Substitutions in a nanobody against a cupin protein

We start with a nanobody of 114 residues that sits against the strands and loops of a cupin domain-containing protein from an Armatimonadota bacterium. None of these binders has been made or assayed; structures and binding outcomes alike are computed.

The target: MAKISIDSLVEFGDTFVRKNLADIPELQMNLVTLPAGQSLPAHNANSNVRLLVLQGELTVDVAGDMITLGVHEMADTTTGTPMQIMNKSAVDTAFLVIKTPNPES

The starting nanobody: QVQLVESGGGLVQVGGSLRLSCVVSGSDFSLYDVGWYRQAPGKRREMVADITNGDIIDYAGSVKGRFTISRDNAKKTSYLQMNNVKPEDTGVYYCRLQLLNSYWGQGTQVTVSS

Structure prediction before any mutation:
């Protein structure tokens, strides 16, 4: 049994950082940090995805619908949904990406 | 759309060297972590080496000191230099790009012979 302190893992650099927190067949969980004003490439969701904001603010395009998530807000989407995760805010943002099932197993 | 093509596989004698390449198209390569994996017949695919978008490198214990991963963001290419190869290095070698999704190449065969 191990404790994970997310605060100790949050790091901001010149571009996004991804750190894996869980990688089992049932679930993939990554901590992602995305500097202010940066965006990740658009893609299609490869699993059922949940995004949970821990710090800052995200803007997420889900099949053309723009959604803004603040601290402790969550959005979800299903496999195949086109999406893009963006930090359009002035603050560095940290969030979890949770996928069930693990698309890599 | 992201595409990965591995090359450089083939037959190599025990103790020899081989250099694998993974050429990527359809992405901003510099954002992705790059990994090399291998699979021998009847075995699970295993990690060999990984290099992050921040140039942090990790190796499997079985290849540390013999293999070197690198990346050239301008050429959108990752390399796996395999030195002092052993029979257990035989397998299909796959390149992996990872950001939110993973993308895999089709693999290149490496066969180590005595």
């Amino acid at each position: 049994m191990a404790k994970i302190s997310i605060d100790s893992l949050v790091e901001f650099g010149d571009t996004f950082v991804r750190k894996n927190l869980a990688d089992i067949p049932e679930l993939q969980m990554n901590l992602v940090t995305l500097p202010a004003g940066q965006s990740l490439p658009a893609h299609n969701a490869n699993s059922n995805v949940r995004l949970l904001v821990l710090q800052g603010e995200l803007t997420v395009d889900v099949a053309g619908d723009m959604i803004t998530l603040g601290v402790h807000e969550m959005a979800d989407t299903t496999t195949g949904t086109p999406m893009q995760i963006m930090n359009k805010s002035a603050v560095d943002t940290a969030f979890l990406v949770i996928k069930t099932p693990n698309p890599e197993s | 759309q992201v595409q990965l093509v591995e090359s450089g596989g083939g037959l190599v004698q025990v103790g020899g060297s081989l250099r694998l390449s993974c050429v990527v198209s359809g992405s901003d390569f510099s954002l992705y972590d790059v990994g090399w994996y291998r699979q021998a017949p009847g075995k699970r695919r295993e990690m060999v080496a990984d290099i992050t978008n921040g140039d942090i490198i990790d190796y499997a214990g079985s290849v540390k000191g013999r293999f070197t991963i690198s990346r050239d963001n301008a050429k959108k290419t990752s390399y796996l230099q395999m030195n002092n190869v052993k029979p257990e290095d035989t397998g299909v070698y796959y390149c992996r790009l990872q950001l939110l999704n993973s993308y895999w190449g089709q693999g290149t065969q490496v066969t180590v012979s005595s």

Numbering runs sequentially along each chain, with no antibody scheme. The binder's CDR3 makes most of the contacts. Its Leu99 and Leu100 lie against target Leu40, and their backbones hydrogen-bond to target Arg18 and Lys99, respectively. Binder Gln98 also bonds to Arg18, Asn101 to target Asn44, Asn46 and Lys99, and Arg96 and Ser102 to target Glu104. From CDR1, Leu31 touches target Phe16 and Pro41, while Asp33 forms a salt bridge with Arg18. From CDR2, Asn53 bonds to the Phe16 backbone. Each candidate is built on the best design so far, the incumbent, and compared with it.

1. With Leu31Phe + Asn53His + Leu99Ile, predicted binding goes up. His53 keeps the bond to the target's Phe16 backbone and adds contact with Thr15 and Phe16. Ile99 meets the same partners as leucine, Phe31 keeps target Pro41 but loses Phe16, and binder Leu100 leaves target His43. This candidate alone cannot apportion credit, and all three substitutions go forward.

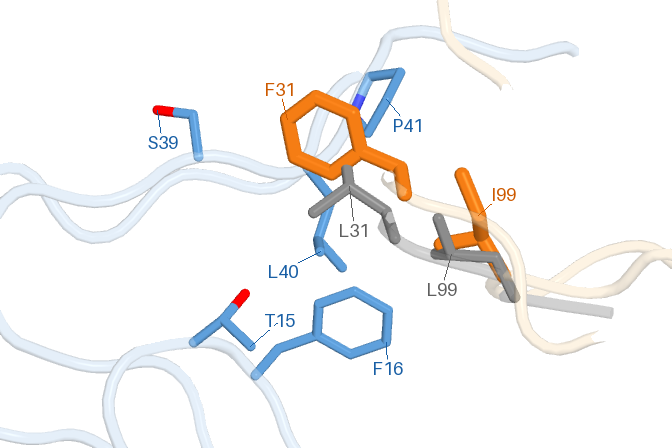
Leu99Ile and Leu31Phe near target Phe16, Leu40 and Pro41, with old side chains gray, new ones orange and target residues blue. Throughout, dashed lines are the polar contacts of just the one model drawn; the text counts only contacts that most of the models share.

2. Carrying Asn101Gly, the binder is predicted to be severely impaired relative to the incumbent. The asparagine bonded to target Asn46, Lys99 and the Asn44 backbone; with glycine, the binder finds no reliable placement. Removing the side chain altogether probably costs an anchor and loosens CDR3.

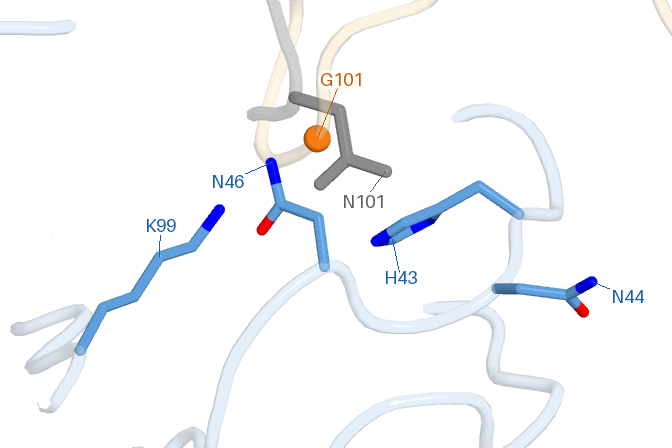
Asn101Gly beside target His43, Asn44, Asn46 and Lys99.

3. In computed binding, Ile99Lys is a long step backward. The isoleucine nestled among target Phe16, Leu40 and Pro41, and the lysine variant cannot be positioned with confidence. A positive charge presumably suits neither that greasy patch nor the nearby target Arg18.

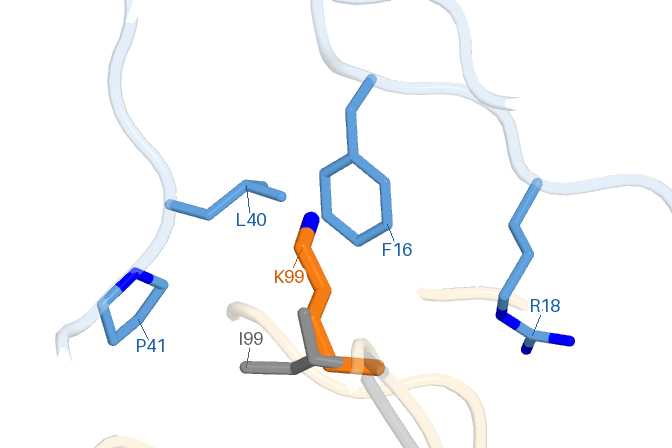
Ile99Lys laid onto the earlier pose, with target Phe16, Arg18, Leu40 and Pro41.

4. Next is the binder carrying His53Asn, which is predicted to underperform the incumbent. Asparagine still bonds to the target's Phe16 backbone but gives up the ring's contact with Thr15 and Phe16. This reversal isolates one of the first substitutions and suggests that the histidine's extra surface helps.

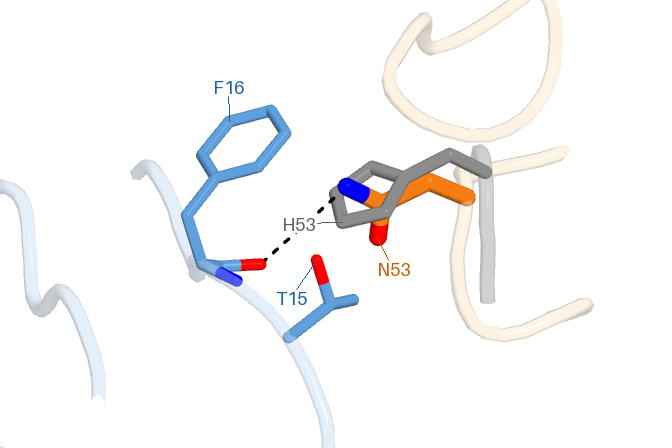
His53Asn beside target Thr15 and Phe16.

5. The modelled effect of Arg96Pro on target engagement is a sharp reduction. The salt bridge to target Glu104 disappears, and proline makes no lasting contact. It may also distort the base of CDR3. Binder Leu100 picks up target His43 and Ile85, evidently without compensating.

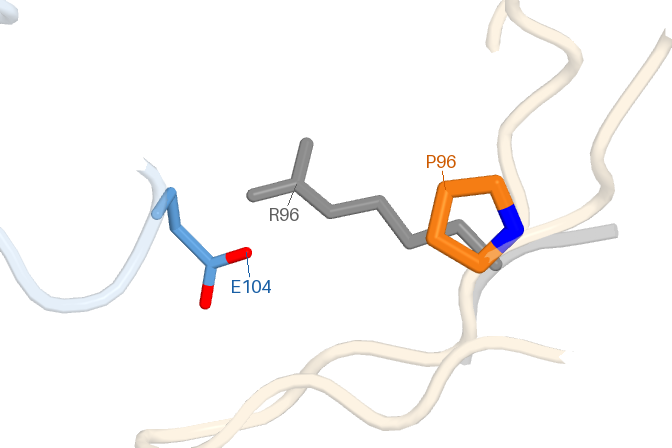
Arg96Pro opposite target Glu104.

6. When you put Asp33Val + His53Tyr + Ile99Phe into the binder, predicted affinity falls steeply. No dependable complex emerges. Valine cannot pair with target Arg18 as aspartate did, and larger rings may crowd the space around target Phe16, but we cannot separate these causes.

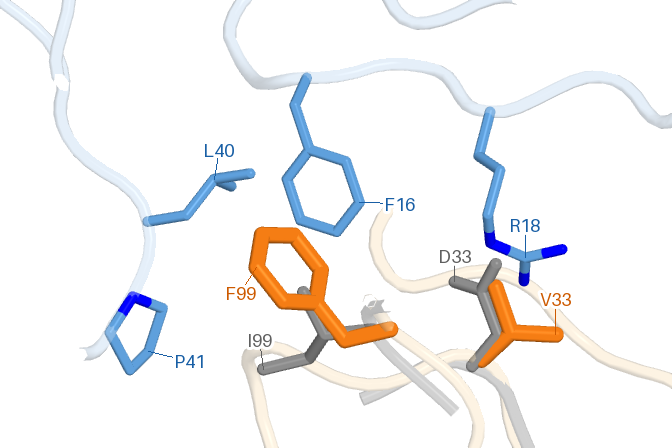
Ile99Phe and Asp33Val laid onto the earlier pose, with target Phe16, Arg18, Leu40 and Pro41.

7. With Phe31Val + Arg96Ile + Leu100Phe, computed binding goes far down. The original residues met target Pro41, Glu104 and Leu40, respectively; now the whole placement is uncertain. Losing the positive charge at binder position 96 is one plausible cause, and the changed hydrophobic shapes are another.

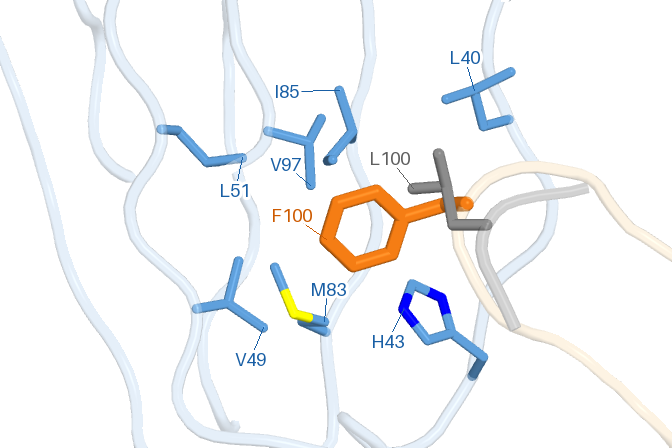
Leu100Phe among target Leu40, His43, Ile85 and Val97.

8. Carrying Gln98Asp, the binder is impaired in predicted binding. Its hydrogen bond to target Arg18 becomes a salt bridge, and binder Leu100 gains target His43 and Ile85. That sounds attractive, and the contacts do not explain the loss.

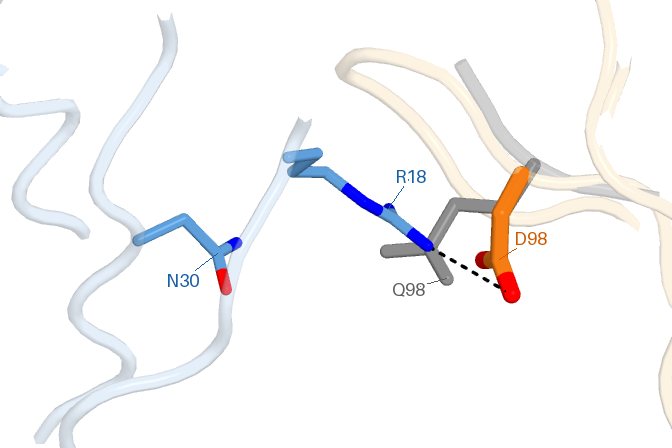
Gln98Asp near target Arg18 and Asn30.

9. For predicted binding, Phe31Tyr + His53Trp + Ile99Leu + Ser102Gly is a major step backward. The model cannot settle on a complex. Glycine lacks the hydroxyl that serine offered target Glu104, and tryptophan may be too bulky beside target Phe16. Leucine at 99 already fitted the starting design, making it a less likely culprit.

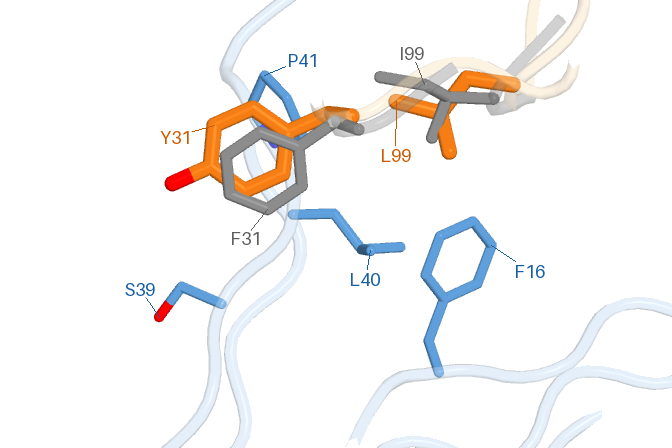
Ile99Leu and Phe31Tyr near target Phe16, Leu40 and Pro41.

10. Here is the binder carrying Asp33Asn, which is expected to fall far short of the incumbent. Asparagine has nearly the shape of aspartate but no charge, and the binder no longer docks convincingly. This single substitution strongly suggests that the salt bridge to target Arg18 anchors the interface.

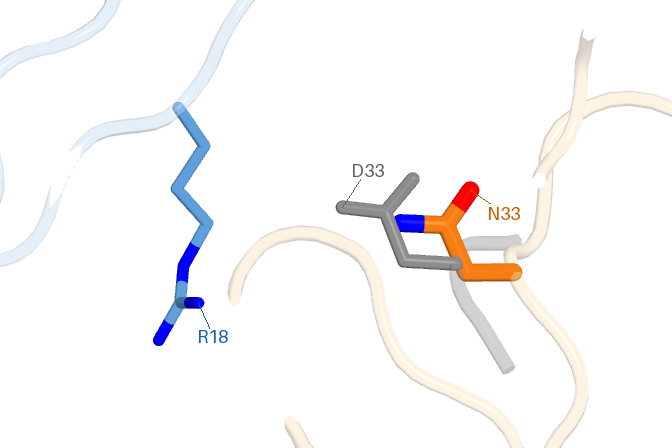
Asp33Asn opposite target Arg18.

11. The predicted effect of Asp28Trp is reduced engagement. Aspartate had no regular partner, whereas tryptophan reaches target Leu40 and Pro41. Meanwhile binder Phe31 loses Pro41, so the new ring seems to displace an existing contact.

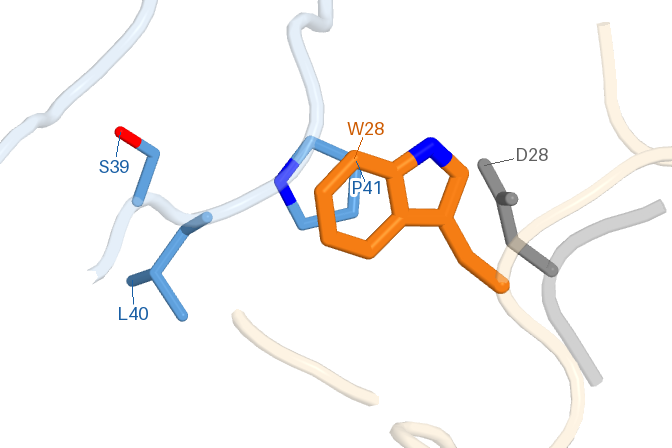
Asp28Trp beside target Ser39, Leu40 and Pro41.

12. When you introduce Asp33Glu + Asn101Thr + Ser102Pro, modelled affinity plunges. No trustworthy arrangement remains. Glutamate keeps the charge facing target Arg18 but lengthens the reach, while threonine and proline alter the stretch that bonded to target Asn44 and Glu104. Any of them could be responsible.

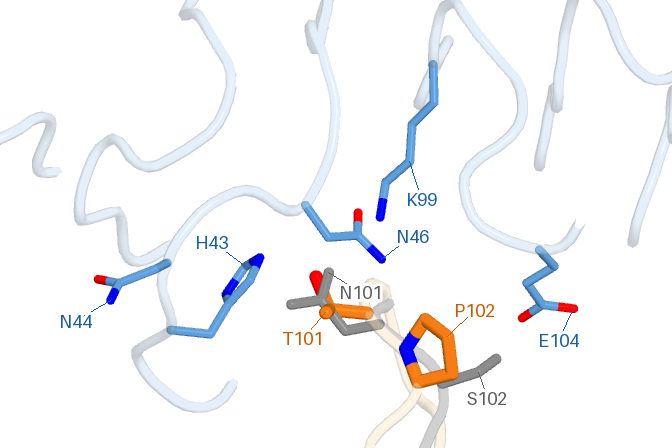
Asn101Thr and Ser102Pro near target Asn44, Asn46, Lys99 and Glu104.

13. With Ser102Asp, predicted binding goes down. A hydrogen bond to target Glu104 gives way to two negative charges side by side, and binder Arg96 loses its salt bridge to that same glutamate. Repulsion is the likely reason, outweighing binder Leu100's new contact with target His43 and Ile85.

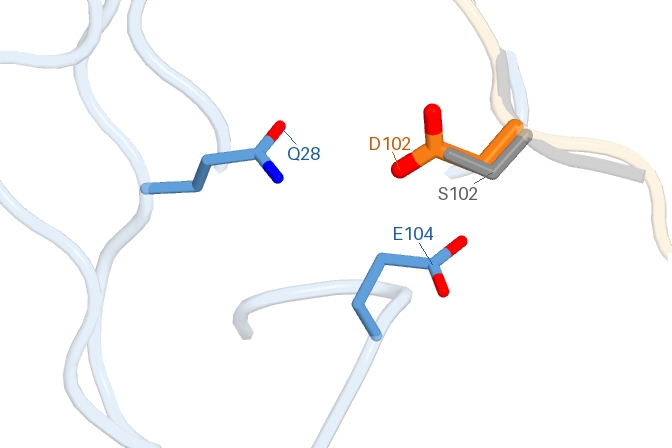
Ser102Asp near target Gln28 and Glu104.

14. Carrying Asp28Glu + Asp55Gly + Gln98Ser + Ile99Leu, the binder is predicted to bind less well. Glu28 only grazes target Pro41, and position 55 stays out of contact. Ser98 still bonds to target Arg18 but no longer lies against it, and Leu99 lacks target Leu40. Those losses may matter, although binder Leu100 again gains target His43 and Ile85.

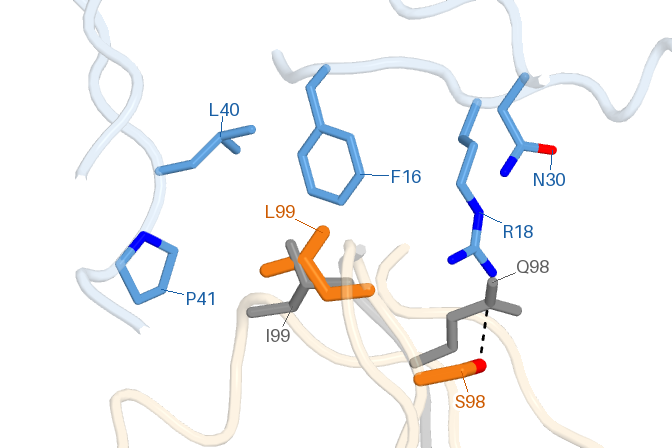
Ile99Leu and Gln98Ser near target Phe16, Arg18, Leu40 and Pro41.

15. In computed binding, Gly54Leu is an improvement over the incumbent. Glycine had no steady partner, and leucine now rests against target Thr15, taking that contact over from binder His53. Binder Leu100 loses target Leu40. Covering the edge of the site with a nonpolar side chain may explain the gain. This candidate becomes the incumbent.

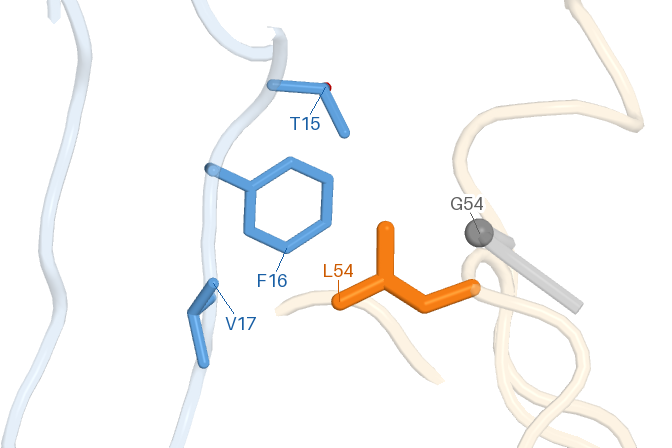
Gly54Leu beside target Thr15, Phe16 and Val17.

16. Now the new incumbent carries Gln98Asp, and is predicted to underperform its parent. The salt bridge to target Arg18 forms again, and binder Leu100 gains target Leu40 and His43. However, glutamine's snug contact with Arg18 goes, as does binder Asn101's bond to target Lys99. On its own, this substitution has lost in both backgrounds.

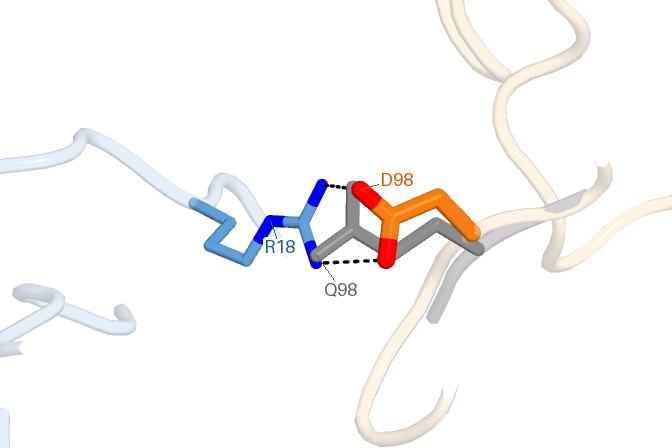
Gln98Asp opposite target Arg18.

17. The effect of Phe31Met + His53Arg + Asn101Ser on computed engagement is a large reduction. The binder has no credible docking position. Both rings that met target Phe16 are gone, along with the amide that bonded to target Asn46 and Lys99, and we cannot assign the loss to any one substitution.

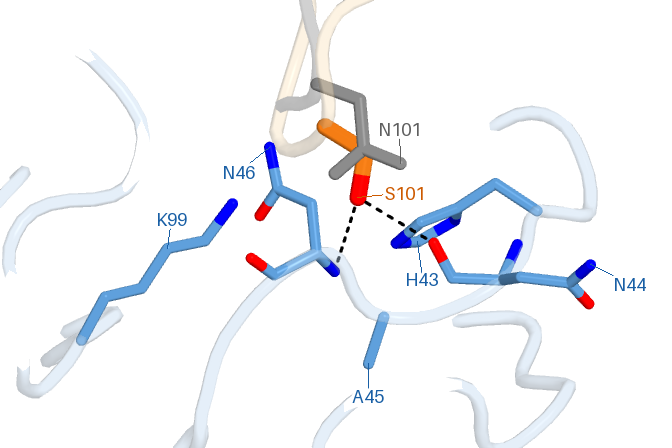
Asn101Ser beside target His43, Asn44, Asn46 and Lys99.

18. When you put Arg96Lys + Gln98Asp + Ile99Leu + Asn101Ser into the binder, predicted affinity rises. Lys96 preserves the salt bridge to target Glu104, and Asp98 pairs with target Arg18 despite lying near that glutamate. Ser101 keeps target His43 and the Asn44 backbone bond, giving up Asn46 and Lys99. Leu99 loses target Leu40, but binder Leu100 gains Leu40 and His43, and binder Tyr32 reaches target Pro41. Three of these substitutions appeared in losing candidates, so context seems to matter, perhaps through a repacked CDR3. All four go forward, with none individually credited.

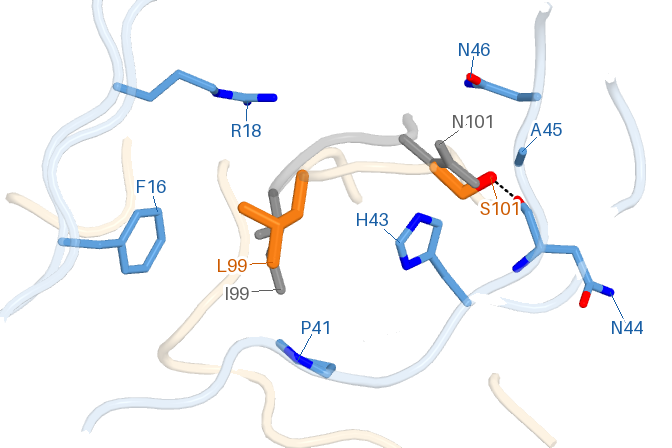
Asn101Ser and Ile99Leu near target Phe16, Arg18, Pro41, His43 and Asn44.

19. With Tyr103Arg, modelled binding goes down sharply. The tyrosine only brushed target His43, and arginine holds no contact. Binder Tyr32 loses target Pro41, while binder Ser101 trades target His43 for Asn46. Such a large drop suggests that the tyrosine supports the loop's shape, though the contacts do not establish this.

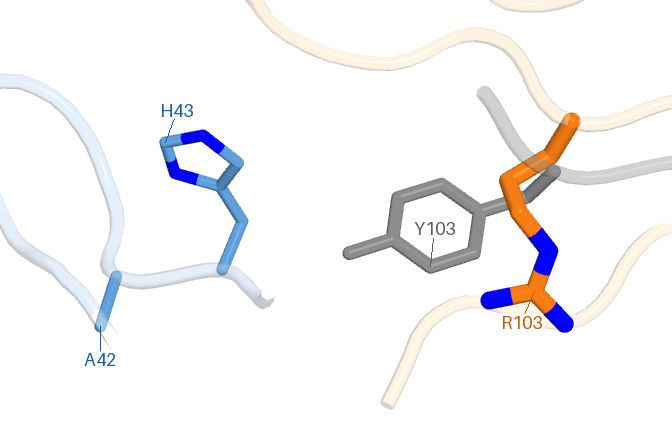
Tyr103Arg near target Ala42 and His43.

The best design overall is candidate 18, which has a confidently modelled interface and is predicted to bind far better than the start. It carries Leu31Phe + Asn53His + Gly54Leu + Arg96Lys + Gln98Asp + Asn101Ser, with position 99 back to leucine.

Its sequence: QVQLVESGGGLVQVGGSLRLSCVVSGSDFSFYDVGWYRQAPGKRREMVADITHLDIIDYAGSVKGRFTISRDNAKKTSYLQMNNVKPEDTGVYYCKLDLLSSYWGQGTQVTVSS

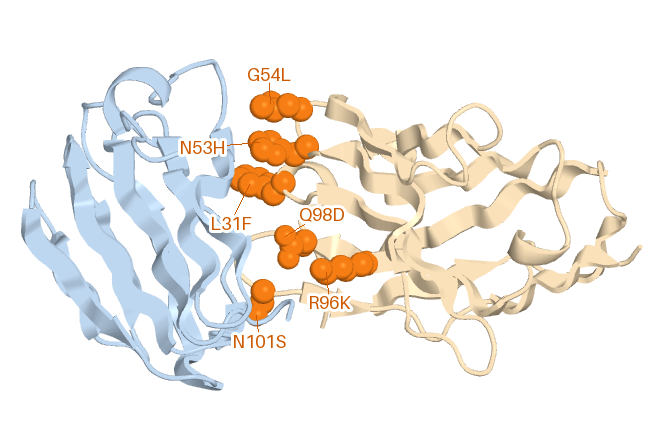
The whole final complex, target pale blue and binder pale orange, with side chains that differ from the start as orange spheres.

So what does this target want? The predictions favor complementary charges at two anchors: binder Asp33 for target Arg18, and lysine or arginine at binder position 96 for target Glu104, supported by a neutral Ser102. They favor leucine or isoleucine at 99 and leucine at 100, covering the target's Phe16, Leu40, Pro41 and His43 while making backbone hydrogen bonds. Binder Phe31, Tyr32 and His53 extend that cover. Leucine at 54 is also favored, although its contact with target Thr15 does not persist in the final model.

At binder position 101, the predictions favor a small polar residue that bonds to the target's Asn44 backbone; serine there and aspartate at 98 succeed only within a combined change. They disfavor neutralizing Asp33, proline at 96, lysine at 99, glycine at 101, an acid at 102, tryptophan at 28 and arginine in place of Tyr103. New contacts count for little in these models when they come at the expense of an anchor.